Target, a DUF3109 family protein from Bacteroidota (possibly a single domain of it): MIEIDDTLISEEILENDFVCNLDACKGACCVEGDAGAPVEDEEVEILERIYHKVAPYLSEQGRQAIENQGTAIRGSDGEWETPLINGGECAYVVRDEKGIVLCGIEQAYREGKIDWKKPISCHLYPIRLKQYTSFIAVNYDRWSICKDACILGRKLQVPIYKFVREALIRKFGEQWYQQLEAAEKMIKEQ

Starting minibinder, 86 residues: NKLEKILKELLKKFRKFEKGSDEDTNVRIFPITKDEFKKIKKKLKKNGFDTKTFKEEVLKEMKSKKSKKRKDLLKAIEILDFLEEQ

The two are predicted to dock like this:
């Protein structure tokens, strides 16, 4: 376990390999969850601001779910999350011609319509954060639906922390990420 | 008394982590490994605790402790919870 500033970090994010394989998993992580994607308080206002630019990318059912419930909702734990279509998949889900599940927010981002890629929780996955009173826990979420991501990551020799480098820098900054890289060197020299 | 012994051992390991870190001020490697955590779990079970019941008893102790000791006990519980999720 590694401590950087107020974060405690699982060594698994340095040791385990992970690269998303959308052709194999078909975007299952956006469909298989029991709840919407976690949304930070600051992100609620962002979702409201960008919705009109994201809406053209969404399905009709996704638009109806958002317009009926809101761009973000309170989950059963009282925290913000994305709304679901009839208690199933995330309302921001779209499918390409191959049936691969994609994020409609990220689609609008890739086409230059917005400057915000996706909720930080979705960007960090398979890393999950938990706010404790004493620290922020930075952990690896092992999910069987991502088996093919573990296989591809091992083949390409890409550890989790490199796969989600952009998301970690977005959340914690470049200096924090450089310290994580230094910690990896320290562990390998042991 | 058994609870107090287990707490002192845990706090001693966590304090070593804070003092035994690399000379770099922003990076510290936590000395408790998965194997060491398994040993801690075995000690808890031998004394009639699982991690949940141990946390509940420590939370009761926190109400009677000074502010600094309460912070140390809370951090210890939170680290145990984090290790359990790995």
């Amino acid at each position: 376990m590694i401590e950087i500033d107020d974060t405690l970090i699982s060594e698994e994010i340095l040791e385990n390999d992970f690269v998303c394989n959308l052709d194999a998993c078909k975007g299952a992580c956006c469909v298989e969850g029991d709840a919407g994607a976690p949304v930070e308080d600051e992100e609620v206002e962002i979702l409201e601001r960008i919705y009109h630019k994201v809406a053209p990318y969404l399905s009709e059912q996704g638009r109806q779910a958002i317009e009926n419930q809101g761009t973000a909702i309170r989950g059963s734990d009282g925290e913000w999350e994305t709304p679901l279509i009839n208690g199933g998949e995330c309302a921001y889900v779209v499918r390409d011609e191959k049936g691969i599940v994609l994020c409609g927010i990220e689609q609008a981002y890739r086409e230059g319509k917005i400057d915000w890629k996706k909720p930080i929780s979705c960007h960090l996955y398979p890393i999950r954060l938990k706010q404790y009173t004493s620290f922020i826990a930075v952990n690896y979420d092992r999910w069987s639906i991502c088996k093919d991501a573990c296989i591809l990551g091992r083949k390409l020799q890409v550890p989790i922390y490199k796969f989600v480098r952009e998301a970690l820098i977005r959340k914690f900054g470049e200096q924090w990420y450089q310290q994580l890289e230094a910690a990896e060197k320290m562990i390998k020299e042991q | 008394n058994k609870l107090e012994k287990i707490l002192k051992e845990l706090l001693k390991k966590f304090r070593k982590f804070e003092k035994g870190s690399d000379e770099d001020t922003n990076v510290r490697i936590f000395p408790i490994t998965k194997d060491e955590f398994k040993k801690i779990k075995k000690k808890l079970k031998k004394n009639g605790f699982d991690t949940k019941t141990f946390k509940e008893e420590v939370l009761k102790e926190m109400k009677s402790k000074k502010s600094k000791k309460r912070k140390d006990l809370l951090k210890a519980i939170e680290i145990l919870d984090f290790l359990e999720e790995q």

The site took in the target's N-terminal strands (Met1 to Ile4, Leu8 and Ile9), the loop and strand from Tyr132 to Asn139, and a helix bearing Gln179, Ala183, Met186 and Ile187. The binder paired its first strand with the target's N-terminal strand and laid its fourth helix across Leu8 and the Tyr132 loop. All structures and outcomes here were computed, not measured, and real binding may differ.

## Mutant 1: F82Y

Phe82, on the binder's fourth helix, packed against target Met1, Leu8, Ile9, Ser10, Phe135, Ala137 and Asn139. With F82Y built in, the binder was predicted to be a looser partner, and the starting sequence remained the working design.

Tyrosine hydrogen-bonded to Asn139 but lost Leu8, Ile9, Ser10 and Phe135, while binder Asp81 let go of target Lys130 and Tyr132. Accommodating the hydroxyl probably drew the ring away from a largely hydrophobic patch.

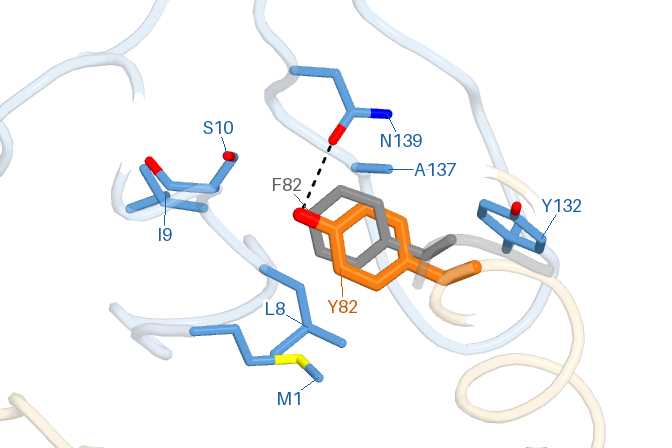
F82Y, with the old side chain in gray, the new one in orange and target residues, including Met1, Leu8 and Asn139, in blue. Throughout, dashed lines are the polar contacts of just the one model drawn; a bond that most other predictions lack is treated as absent in the text.

## Mutant 2: F30Y

Phe30, in the binder's first strand, made a backbone hydrogen bond with target Met1 and packed against it. Predicted affinity improved with F30Y, which became the working design.

Tyrosine kept both interactions and also reached target Glu3, packing on it and forming a hydrogen bond. A hydroxyl suits a neighboring carboxylate, and this apparently outweighed the loss of binder Asp81's polar bonds and binder Leu83's contact with Met1.

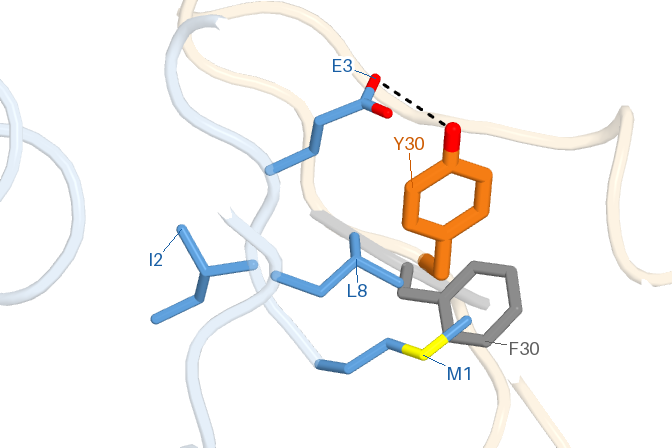
F30Y beside target Met1, Ile2, Glu3 and Leu8.

## Mutant 3: L74T

Leu74, on the binder's fourth helix, rested against target Thr133. The computed call on L74T was better, and it joined F30Y in the working design.

Threonine touched the same residue, so the contacts did not explain the gain. A smaller, more polar side chain may simply suit this polar loop.

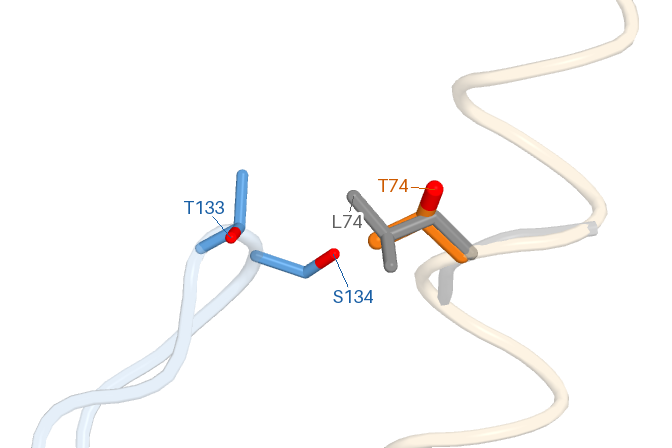
L74T with target Thr133 and Ser134.

## Mutant 4: E78N

Binder Glu78, a helical turn further on, hydrogen-bonded to the backbones and side chains of target Thr133 and Ser134, and packed on Tyr132, Thr133 and Phe135. The E78N mutation compromised predicted affinity and was dropped.

Asparagine retained only hydrogen bonding to Ser134 and contact with Phe135. Shorter and uncharged, it probably could not replace a carboxylate accepting bonds from around the loop. The salt bridge from binder Arg28 to target Glu3 and the bond from binder Glu18 to target Gln190 also disappeared.

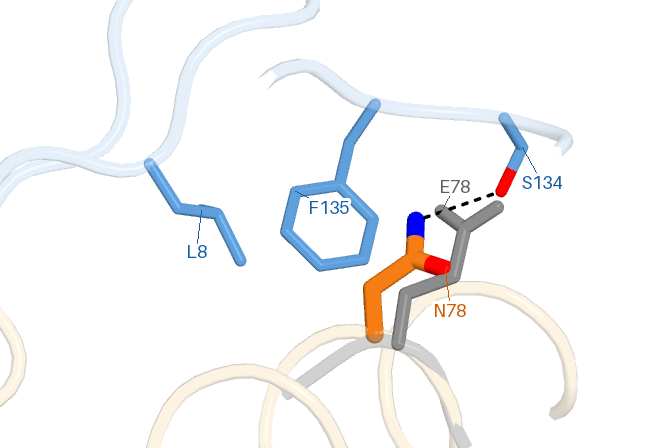
E78N near target Leu8, Ser134 and Phe135, with the old binder laid onto the new pose.

## Mutant 5: Q86N

Gln86, the binder's last residue, packed against target Ser10 and hydrogen-bonded to it. Relative to the working design, Q86N seemed to disfavor the modelled complex, so glutamine stayed.

Asparagine bonded to both Ser10 and Asn139 but no longer packed on Ser10. The longer side chain's fit may have been worth more than an added hydrogen bond, which has to compete with water.

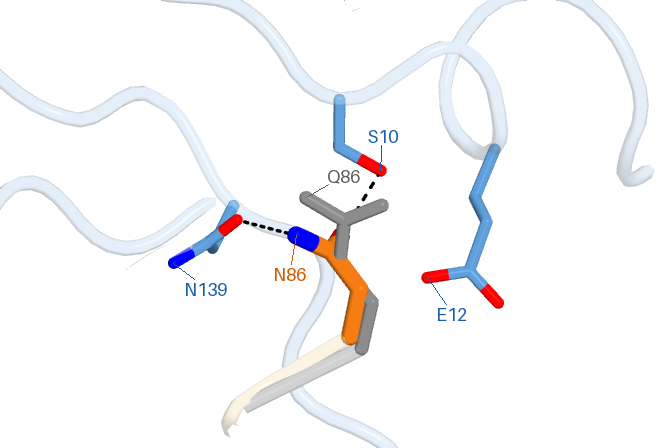
Q86N with target Ser10, Glu12 and Asn139.

## Mutant 6: K19V

Lys19, in a binder loop, only grazed target Met186. Carrying K19V, the binder was predicted to hold the target far more loosely, and the mutation was discarded.

Valine made glancing contact with target Gln190. Binder Asn26 gained a backbone bond with target Asp5, but binder Glu18 lost its bond to Gln190. A β-branched residue may have reshaped the loop.

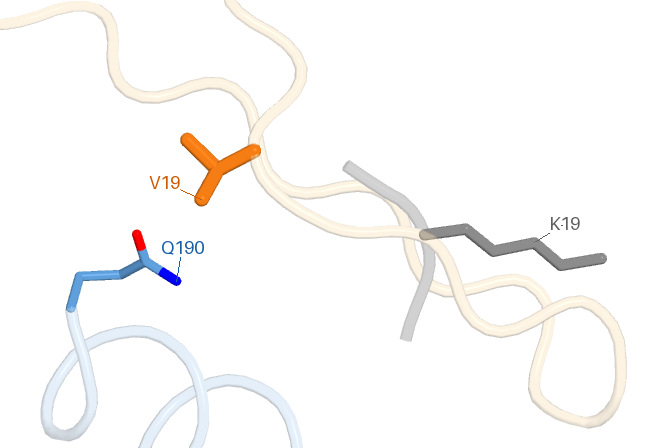
K19V near target Gln190, with the old binder laid onto the new pose.

## Mutant 7: F82M

Binder Phe82 still covered the patch around target Met1, Leu8 and Phe135. Predicted affinity diminished with F82M, and phenylalanine was kept.

Methionine preserved all that packing except with Ser10 and added hydrogen bonds involving backbone to target Tyr132 and Asn139. Elsewhere, some packing was gained, though binder Ile29 lost target Ile187. Taken with F82Y, this suggested that the patch preferred a rigid, wholly nonpolar ring.

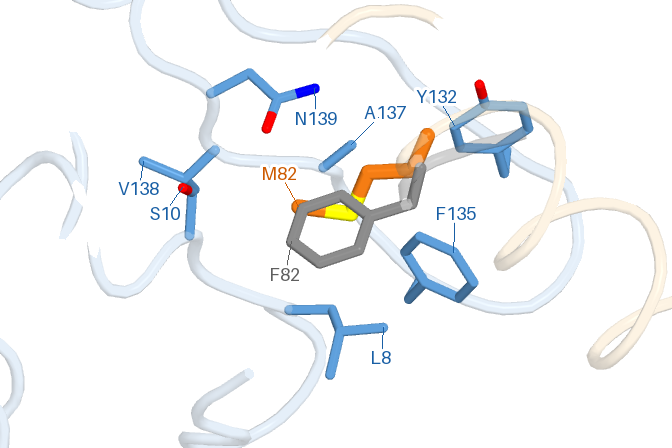
F82M among target Leu8, Tyr132, Phe135, Ala137 and Asn139.

## Mutant 8: K75R

Lys75, on the binder's fourth helix, formed a salt bridge with target Glu3 and packed on Ser134 and Phe135. K75R came out better in the prediction, making the working design F30Y/L74T/K75R.

Arginine kept the salt bridge and the Ser134 contact but left Phe135. Its flat guanidinium group may pair more favorably with a carboxylate, although no new contact appeared to confirm this.

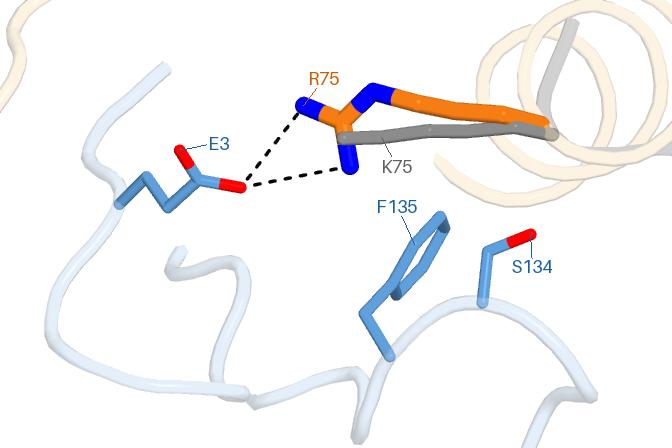
K75R with target Glu3, Ser134 and Phe135.

## Mutant 9: K19V

In the updated working design, binder Lys19 again lay just within reach of target Met186. The K19V mutation severely compromised computed affinity and was not kept.

Valine now packed on Met186, but binder Glu18 lost its bond to target Gln190, binder Asn26 its bond to target Asp5, and binder Arg28 its packing on target Glu3. The Glu18 bond vanished in both K19V mutants, consistent with a disturbed loop.

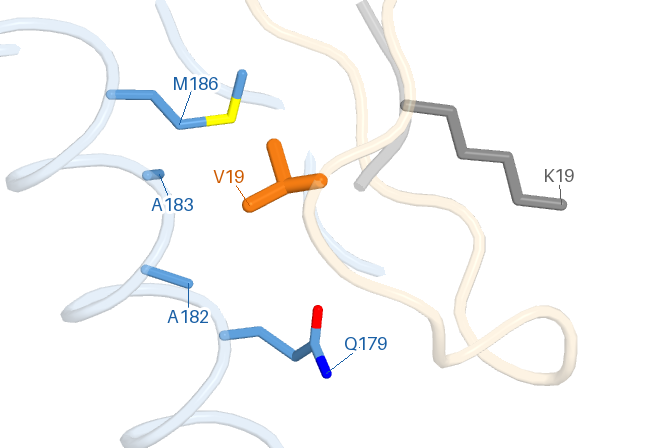
K19V near target Gln179, Ala183 and Met186, with the old binder laid onto the new pose.

## Mutant 10: I29V

Ile29, in the binder's first strand, packed on Met186 and Ile187 of the target helix. Compared with the working design, I29V was predicted to disfavor binding, so isoleucine remained.

Valine touched both residues, but with one carbon fewer it probably filled the space less well. Neighboring binder Arg28 also stopped packing on target Glu3.

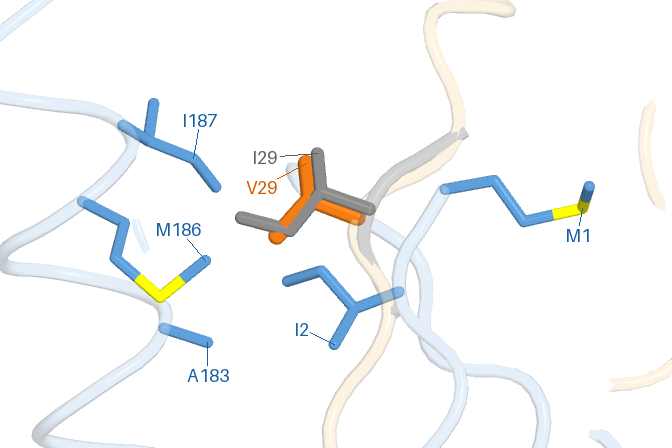
I29V with target Met1, Ala183, Met186 and Ile187.

## Mutant 11: Q86N

Binder Gln86 now packed on target Ser10 without a hydrogen bond. In this background Q86N made a much looser predicted partner and was set aside.

Asparagine again traded packing for bonds to Ser10 and Asn139, and binder Glu18 lost its distant bond to target Gln190. The local contacts did not account for the size of the drop.

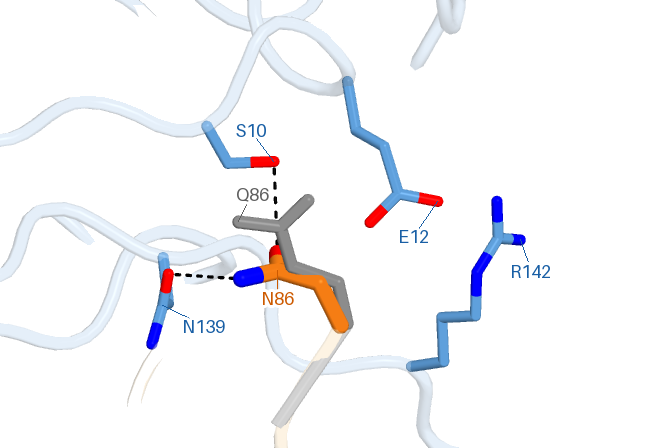
Q86N with target Ser10, Glu12, Asn139 and Arg142.

## Mutant 12: T25E

Thr25, in the loop before the binder's first strand, had no consistent contact with the target. Modelled affinity fell sharply with T25E, leaving the working design unchanged.

Glutamate found no steady partner either, while binder Arg28 and Arg75 lost their packing on target Glu3 and Ser134, respectively. The cause was unclear, though an altered loop shape or added negative charge facing an acidic target could have contributed.

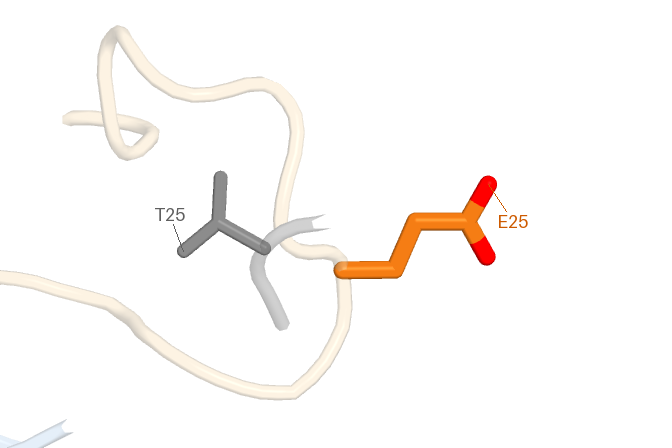
T25E, with the old binder laid onto the new pose and no target residue close enough to draw.

## Mutant 13: Q86H

The binder's terminal Gln86 still lay against target Ser10. The predicted verdict on Q86H was far worse, and it was not carried forward.

Histidine left Ser10 and hydrogen-bonded to target Glu12. Binder Asp81 regained its bonds to target Lys130 and Tyr132, but binder Arg75 and Glu78 both lost hold of target Ser134, suggesting that the helix had shifted. Like asparagine, histidine gave up the packing on Ser10.

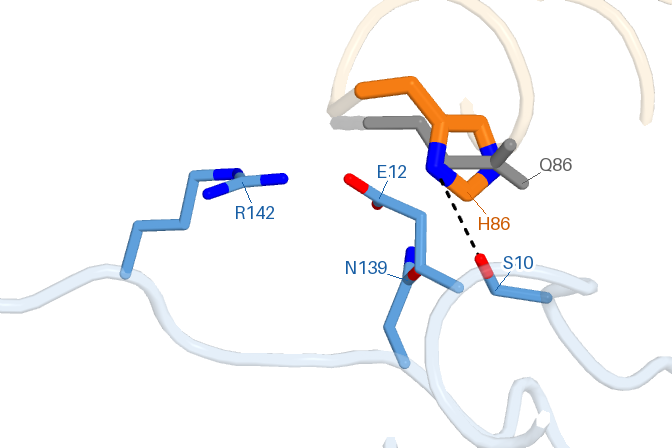
Q86H with target Ser10, Glu12, Asn139 and Arg142.

## Mutant 14: I32F

Ile32, in the loop after the binder's first strand, brushed target Met1. The I32F mutation weakened predicted affinity, so isoleucine was retained.

Phenylalanine packed on Met1 and no other contact was lost, leaving the decline unexplained. The larger ring may have fitted the binder's own structure less well.

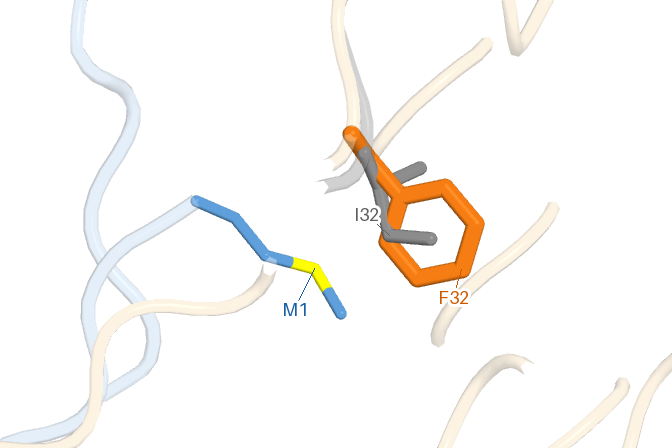
I32F next to target Met1.

## Mutant 15: D81I

Asp81, on the binder's fourth helix, packed against target Tyr132. Relative to the working design, D81I strongly disfavored the modelled complex and was dropped.

Isoleucine still touched Tyr132, and binder Ile79 gained target Leu8. Binder Arg75 exchanged packing on target Ser134 for a hydrogen bond, while binder Glu78 lost its bond to that residue's backbone and binder Glu18 its bond to target Gln190. A branched hydrophobic side chain may have unsettled the helix against this loop.

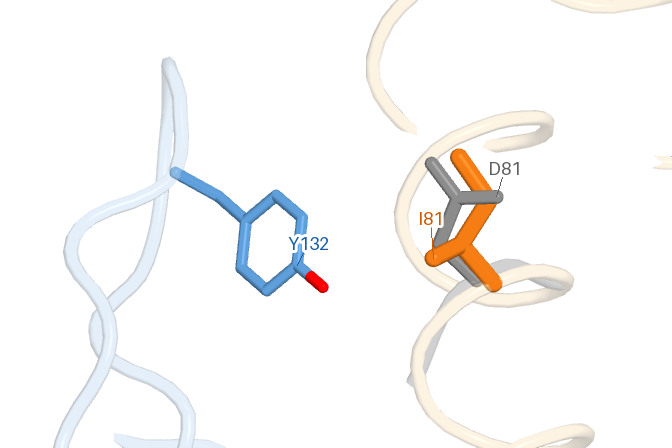
D81I against target Tyr132.

## The final design

The best design overall was F30Y/L74T/K75R, predicted to be far better than the start and to have a confidently modelled interface.

Final sequence: NKLEKILKELLKKFRKFEKGSDEDTNVRIYPITKDEFKKIKKKLKKNGFDTKTFKEEVLKEMKSKKSKKRKDLTRAIEILDFLEEQ

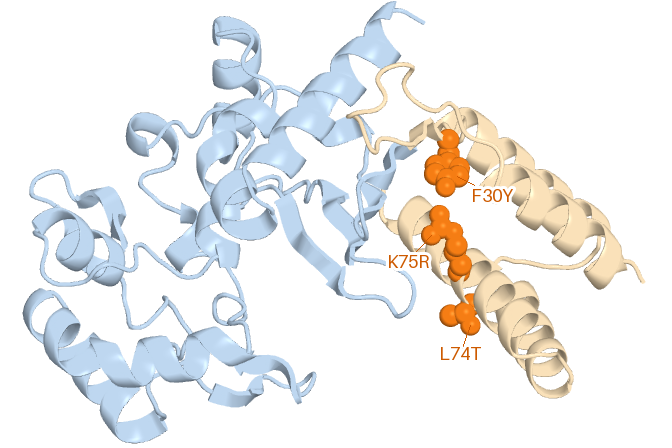
The final complex, with the target in pale blue, the binder in pale orange and the side chains that differ from the start as orange spheres.

## What the target wanted

The predictions favored a binder strand paired with target Met1 and Glu3, with Glu3 further engaged by binder Arg28, Tyr30 and Arg75. Hydrophobic packing suited two places: binder Phe82 on the patch around target Leu8 and Phe135, where tyrosine and methionine both fell short, and binder Ile29 on target Met186 and Ile187, where valine did too. The target's Thr133–Ser134 loop was best served by binder Glu78 and its hydrogen bonds, with the small, polar Thr74 alongside. At the end of the helix, the predictions preferred binder Asp81 beside target Tyr132 and binder Gln86 against target Ser10.

They argued against shortening binder Glu78, trading the packing of binder Gln86 for new hydrogen bonds, and placing valine at binder position 19, glutamate at 25, phenylalanine at 32 or isoleucine at 81. An added contact was no guarantee of better predicted binding, and loop residues that hardly met the target could still be costly to change.